An arginine flanked along its helix by methionines marks a largely hydrophobic site on the flagellar basal body rod protein FlgB, the target of this 64-residue minibinder.

Target sequence: MSIDLVSAIASKALDGLFVRQIATANNIANASSEGFMPTSVSFEDALRNAAEVHAGDDTARIATRVANVTPLLTIETTGLTQGSRLDREIATASETSARYAMVTGMLDRTLQMQMLAIKGA

Starting binder sequence: MNLSAKEAVKLWVSSLKYLAKNDGGPDAEDILKLAIDTVFYLLPEFDPEDFLRANKEVRKEKKN

Predicted structure:
């Protein structure tokens, strides 16, 4: 069913946000550690590209592309001061938590619609 | 596209309702594309608190 794909996309977004939250928590916990190399997490562009519907696609083909998306961790080498980087990490943690709640709400709504499709009328 | 959070949630919910009732119908691929595009519009374009508020409001309005 096509709506199953929408829930799969939302679930992948939750995975990416979870990985980002872990990475951000580690960056914050190690903000005072010399030699610690902070990481950032990206996944949104890769997920959007995998979910893009092309001519001749079927749902199974798109689902396979989405399932293969893996969050990318990148070592940050921006040269920012420790204080400036910590402020950014705290902001990222707050935004990531809020977006996790948002995507959970999207997934919940999608699952409700899947339940309605199964029951029919 | 220049949608408010509420308009985007309404469009997304309408797309999901269509797919739930009409999967495999003549417009299903176009509506699936719209639903997916709307997810990726919501994710980066809106403050998550605005989405959560809009989602609750749309849910209440539809269920009198």
């Amino acid at each position: 069913m096509s709506i199953d794909l929408v829930s799969a996309i939302a679930s992948k977004a939750l995975d990416g946000l979870f990985v980002r939250q872990i990475a951000t928590a580690n960056n914050i916990a190690n903000a005072s550690s010399e030699g610690f190399m902070p990481t950032s997490v990206s996944f949104e562009d890769a997920l959007r590209n995998a979910a893009e519907v092309h001519a001749g696609d079927d749902t199974a083909r798109i689902a396979t592309r989405v399932a293969n998306v893996t969050p990318l961790l990148t070592i940050e080498t921006t040269g920012l001061t420790q204080g400036s980087r910590l402020d950014r990490e705290i902001a990222t943690a707050s935004e990531t938590s809020a977006r996790y709640a948002m995507v959970t709400g999207m997934l919940d709504r999608t699952l409700q619609m899947q339940m309605l499709a199964i029951k029919g009328a | 596209m220049n949608l408010s959070a509420k308009e985007a949630v309404k469009l997304w919910v309408s797309s999901l309702k269509y797919l739930a009732k009409n999967d495999g119908g003549p417009d299903a691929e176009d509506i699936l594309k719209l639903a997916i595009d709307t997810v990726f519009y919501l994710l980066p374009e809106f403050d998550p608190e605005d989405f959560l508020r809009a989602n609750k409001e749309v849910r209440k309005e539809k269920k009198n």

Every structure and binding outcome here was predicted by computation, and none was measured. Each trial was built on and compared with the working design, the best variant up to that point.

In trial 1, introducing Val13→Leu/Leu42→Glu into the binder sharply lowered its predicted affinity. Val13 had rested against target Arg109 and Leu42 against target Met106, but the variant could not be placed reliably. A charge beside the nonpolar methionine was a plausible cause.

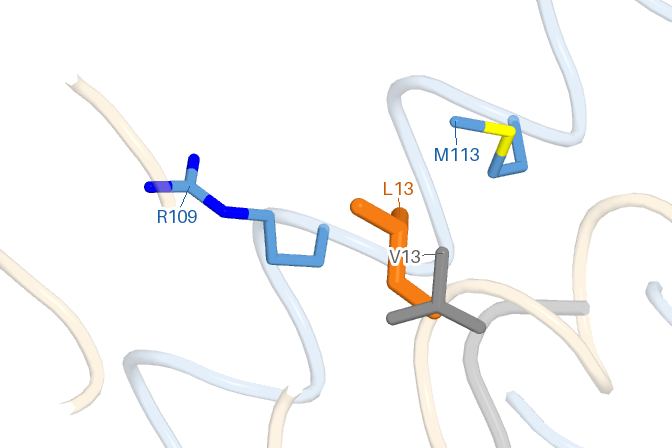
Val13→Leu near target Arg109 and Met113, with the old side chain gray, the new one orange and target residues blue. These views use one predicted model apiece and draw its polar contacts as dashes; the discussion ignores those that don't recur across predictions.

For trial 2, Pro44→Glu/Phe46→Ile, the computed binding outlook was strongly positive. Pro44, in the binder's second helix, had only grazed target Arg99, whereas the glutamate formed a salt bridge with target Arg48. In the adjoining loop, Ile46 lost the backbone hydrogen bond that Phe46 had made to target Arg99. The charge pairing, and perhaps removing a proline from a helix, may have outweighed that loss. Both mutations were kept.

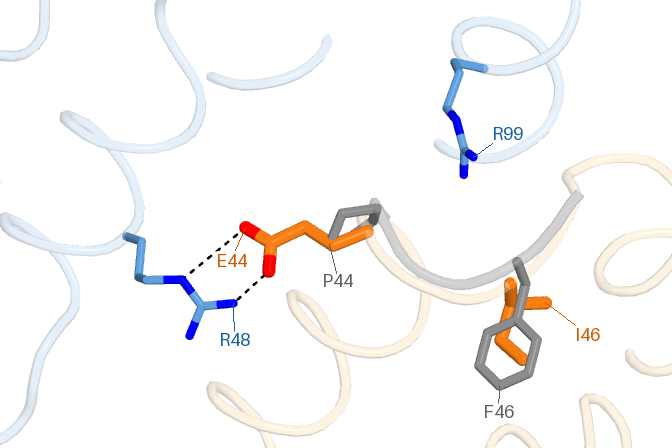
Pro44→Glu/Phe46→Ile with target Arg48 and Arg99.

In trial 3, Leu43→Trp/Arg59→Glu was predicted to benefit binding. Trp43 retained a backbone hydrogen bond to target Arg99 and spread its broad ring over target Ala13, Phe43, Glu44 and Leu47. In the third helix, replacing Arg59 sacrificed a salt bridge to target Asp108 but removed a positive charge beside target Arg109. Either mutation could have helped, and both entered the working design.

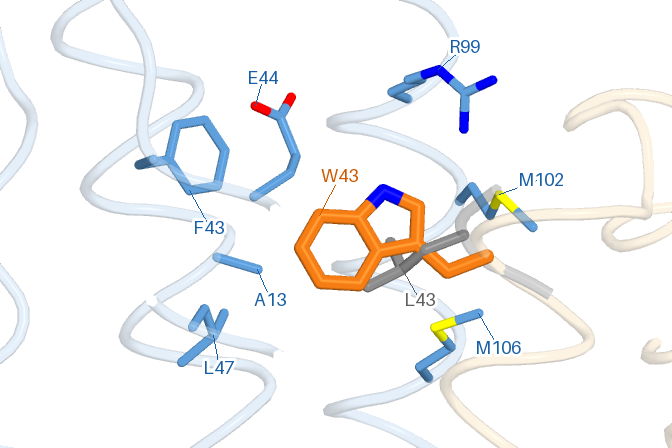
Leu43→Trp with target Ala13, Phe43, Glu44 and Leu47.

Modelled affinity following Trp12→Asp/Leu32→His, trial 4, turned out far lower. Trp12 had lain against target Met106 and Arg109, and Leu32 against target Ser2 and Leu5. No dependable complex emerged, possibly because polar replacements covered these surfaces poorly.

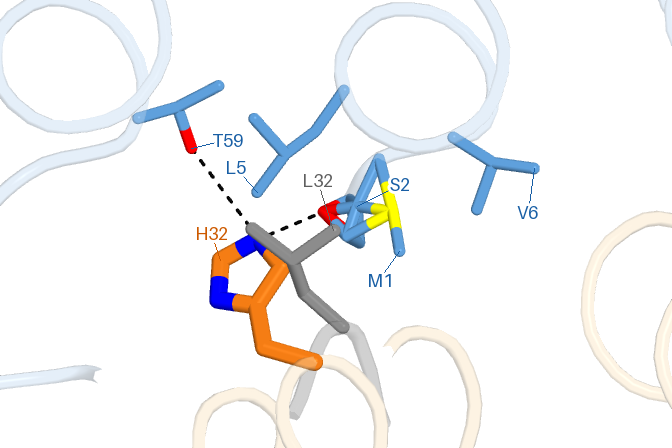
Leu32→His with target Ser2, Leu5 and Val6.

The Leu32→Arg/Ala35→Leu variant of trial 5 seemed, by prediction, to bind less tightly than the working design. Arg32 exchanged the leucine's contact with target Leu5 for hydrogen bonds to target Ser2 and Thr59, while Leu35 reached target Val6. These additions apparently did not repay the hydrophobic contact lost, including that between binder Ile36 and target Ile9.

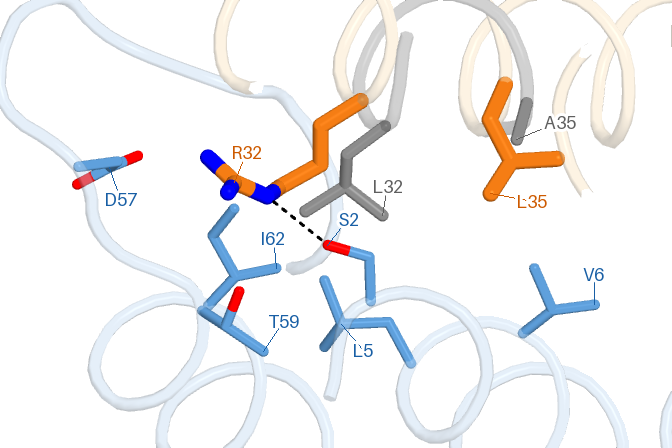
Leu32→Arg/Ala35→Leu with target Ser2, Leu5, Val6 and Thr59.

Predicted affinity for Leu16→Val/Ile36→Glu fell steeply in trial 6. The shorter Val16 still met target Met113 but touched target Ile3 instead of Val6. Glu36 lost target Leu5 and stayed against target Ile9 and Ala51. Burying a carboxylate without a polar partner is costly, which probably contributed.

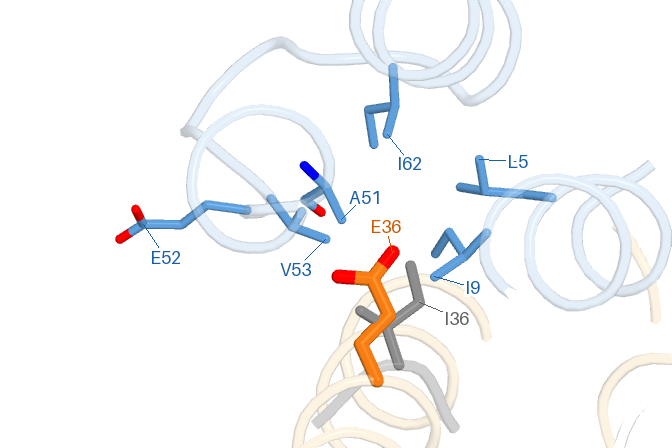
Ile36→Glu with target Leu5, Ile9 and Ala51.

Introducing Leu32→Lys/Glu49→Asp in trial 7 lowered the computed affinity. Like the earlier arginine, Lys32 hydrogen-bonded to target Thr59 and let go of target Leu5. Binder position 49 made no lasting contact in either form, so the loss of leucine was the likelier cause.

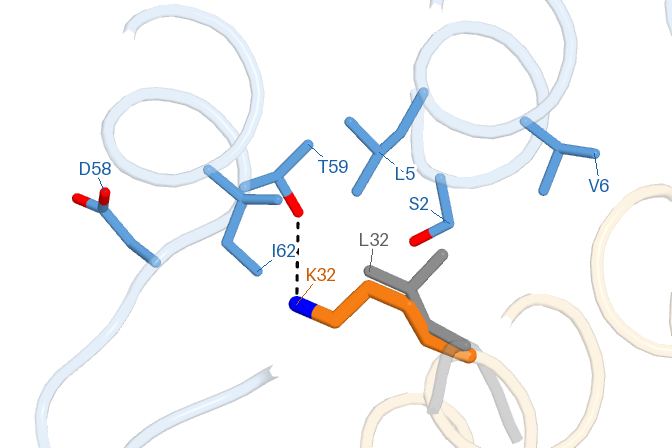
Leu32→Lys with target Ser2, Leu5 and Thr59.

The modelled outlook for trial 8, Leu42→Phe/Glu59→Leu, was negative. Phe42 settled against target Met106 and Leu59 against target Arg109, where their predecessors had made only glancing contact. These closer contacts did not explain the decline.

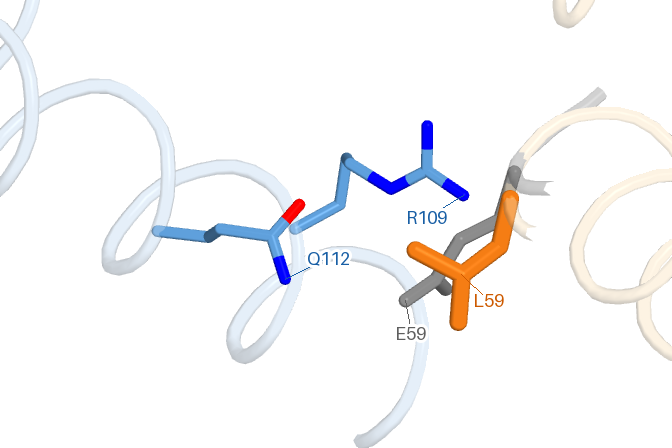
Glu59→Leu with target Arg109 and Gln112.

In trial 9, Leu16→Asp/Leu19→Phe was predicted to be highly detrimental to binding. In the first helix, Leu16 had touched target Val6 and Met113, while Leu19 had skimmed target Ser2 and Ile3. The variant had no trustworthy bound arrangement, plausibly because aspartate brought charge to a hydrophobic patch.

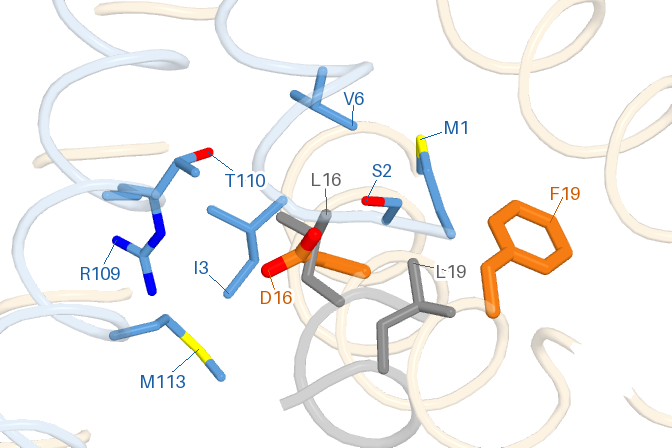
Leu16→Asp/Leu19→Phe with target Ser2, Ile3, Val6 and Met113.

Computed affinity after Leu19→Pro/Glu59→Lys, trial 10, came out much lower. Lys59 hydrogen-bonded to target Gln112, but Pro19 lost the leucine's light contacts, and binder Val13 and Ala20 parted from target Arg109 and Ala117, respectively. Proline cannot donate a backbone hydrogen bond and may have distorted the first helix.

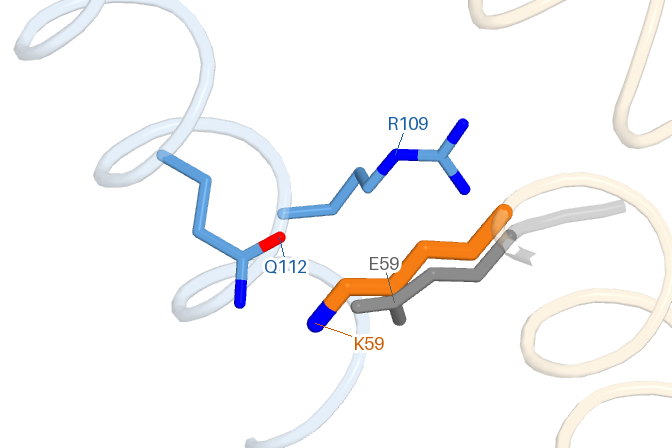
Glu59→Lys with target Arg109 and Gln112.

The Leu32→Phe/Ile36→Ala variant of trial 11 had a lower expected affinity than the working design. Phe32 reached widely, to target residues including Met1, Val6 and Val53. Ala36, however, only brushed target Ile9, where isoleucine had fitted among target Leu5, Ile9 and Ala51. Extra bulk at one position seemingly could not make up for a gap one turn away.

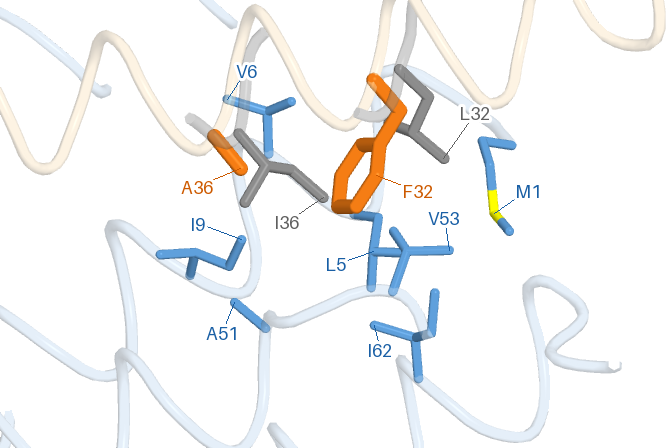
Leu32→Phe/Ile36→Ala with target Leu5, Ile9, Ala51 and Val53.

Predicted affinity for Val39→Phe/Lys62→Glu went up in trial 12. Phe39 kept the valine's contact with target Met106 and extended to target Ile9 and Ala10, bridging two helices. Glu62 formed a salt bridge with target Arg109, whereas the lysine had lacked a stable partner. Better filling and complementary charge were both plausible contributors, and this variant became the working design.

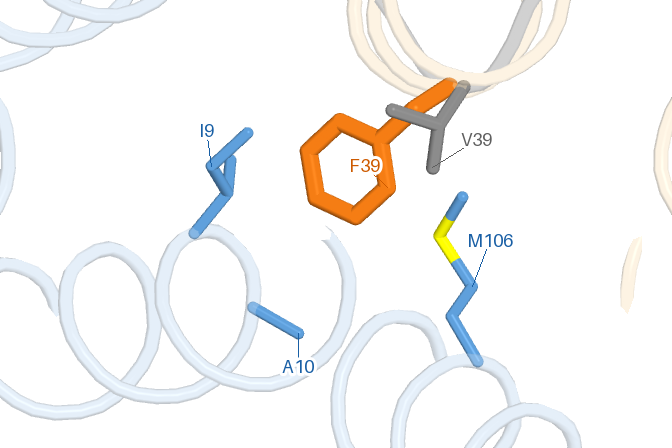
Val39→Phe with target Ile9, Ala10 and Met106.

Introducing Ala35→Met/Phe40→Ala in trial 13 greatly reduced the modelled affinity. Met35 gained a hold on target Val6, but Ala40 kept none of the phenylalanine's contacts with target Ile9, Leu47, Arg48 and Ala51. Uncovering that patch probably dominated the result.

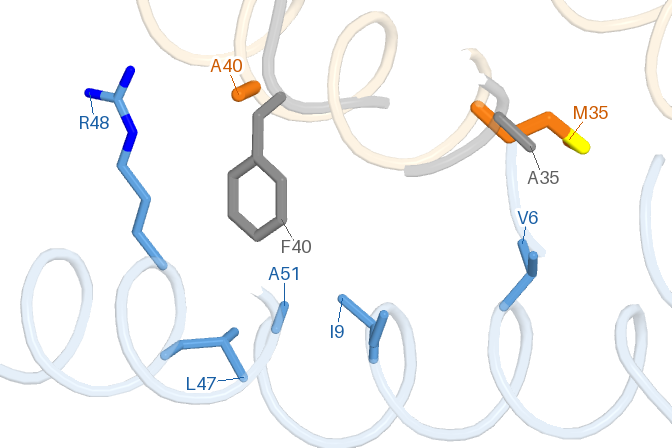
Ala35→Met/Phe40→Ala with target Val6, Ile9, Leu47, Arg48 and Ala51.

For trial 14, Leu42→Ile/Glu62→Lys, the predicted outlook was unfavorable. Ile42 touched target Met106 as leucine had, while Lys62 replaced the salt bridge to target Arg109 with a like charge nearby. Repulsion was the readier explanation, although isoleucine's lower preference for helices could also have mattered.

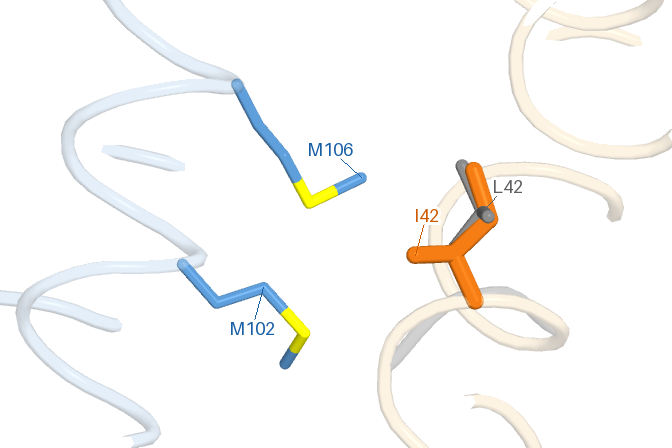
Leu42→Ile with target Met102 and Met106.

In trial 15, Val13→Ile/Asn55→Phe was expected to harm binding. Ile13 stayed against target Arg109. Phe55 lay on target Gly105 and Arg109 but could not reproduce the asparagine's hydrogen bond to that arginine, which also ended up near binder Lys17. The arginine's surroundings may therefore have suited its charge less well.

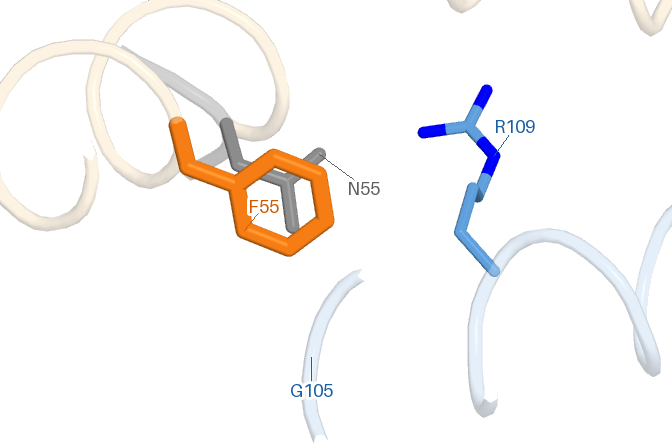
Asn55→Phe with target Gly105 and Arg109.

Modelled affinity following Leu16→Met/Phe39→Tyr, trial 16, turned out lower. Met16 traded target Val6 for target Ile3 and Arg109, while Tyr39 kept the phenylalanine's partners. The contacts gave no clear cause, though a more flexible chain or a hydroxyl among nonpolar neighbors could each have carried a cost.

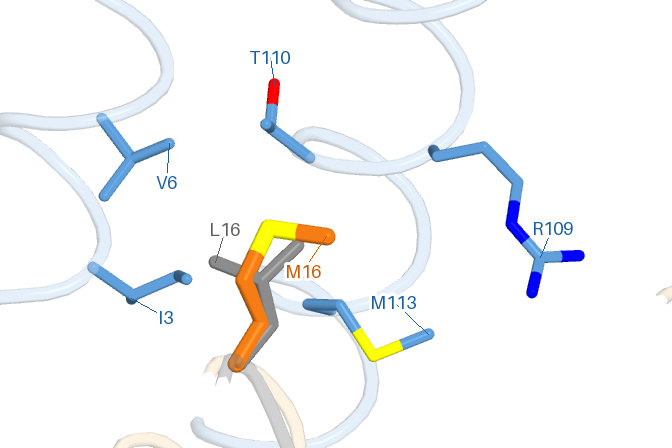
Leu16→Met with target Ile3, Val6, Arg109 and Met113.

The Trp12→Phe/Glu44→Leu variant of trial 17 appeared about equal to the working design in predicted affinity. Phe12 held target Val6 and Met106 but lost Arg109 and Thr110. Binder Leu44 gave up the salt bridge to target Arg48 and leaned on the target's own Glu44. New contacts elsewhere, such as binder Phe39 with target Val103, may have compensated. The mutations were not adopted.

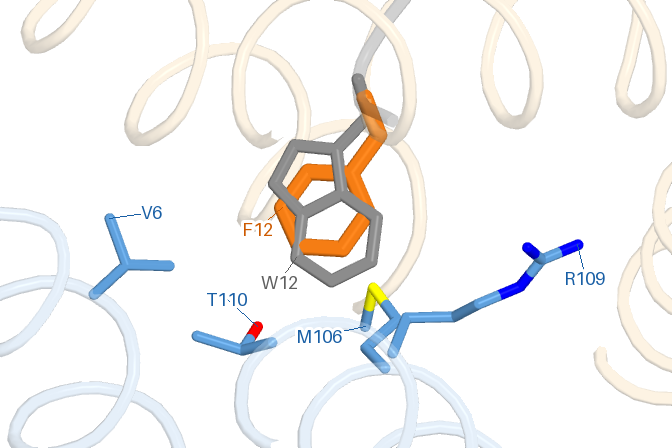
Trp12→Phe with target Val6, Met106, Arg109 and Thr110.

The best design overall came from trial 12 and carried Val39→Phe/Leu43→Trp/Pro44→Glu/Phe46→Ile/Arg59→Glu/Lys62→Glu. It was predicted to bind far better than the starting binder, with a confidently modelled interface.

Final binder sequence: MNLSAKEAVKLWVSSLKYLAKNDGGPDAEDILKLAIDTFFYLWEEIDPEDFLRANKEVEKEEKN

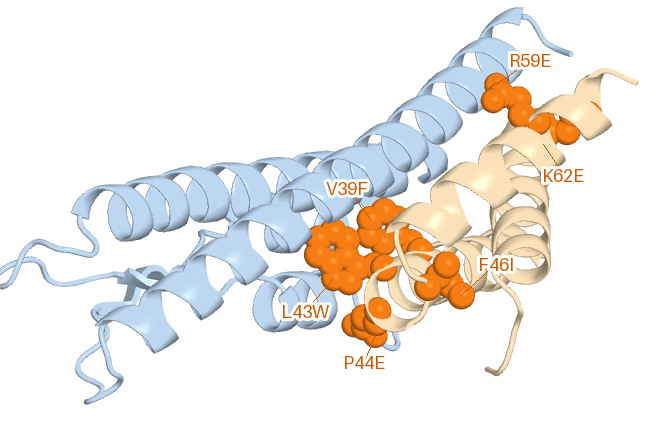
The final complex, with the target pale blue, the binder pale orange and side chains that differ from the start as orange spheres.

Because mutations came in pairs, the preferences of single positions remained inferences. The predictions favored a broad hydrophobic face on the binder's second helix: Leu32 and Ile36 by target Leu5 and Ile9, Phe39 spanning target Ile9 and Met106, Phe40 by target Leu47, and Trp43 by target Ala13. On the first helix they favored leucine at position 16 and an aromatic ring at 12. Around target Arg109, they preferred a hydrogen-bonding asparagine at binder position 55 and glutamates at 59 and 62, whereas the salt bridge from binder position 44 seemed replaceable. They disfavored variants that put charged or polar side chains at binder positions 12, 16, 32, 36 or 42, trimmed 36 or 40 to alanine, or placed proline within the first helix.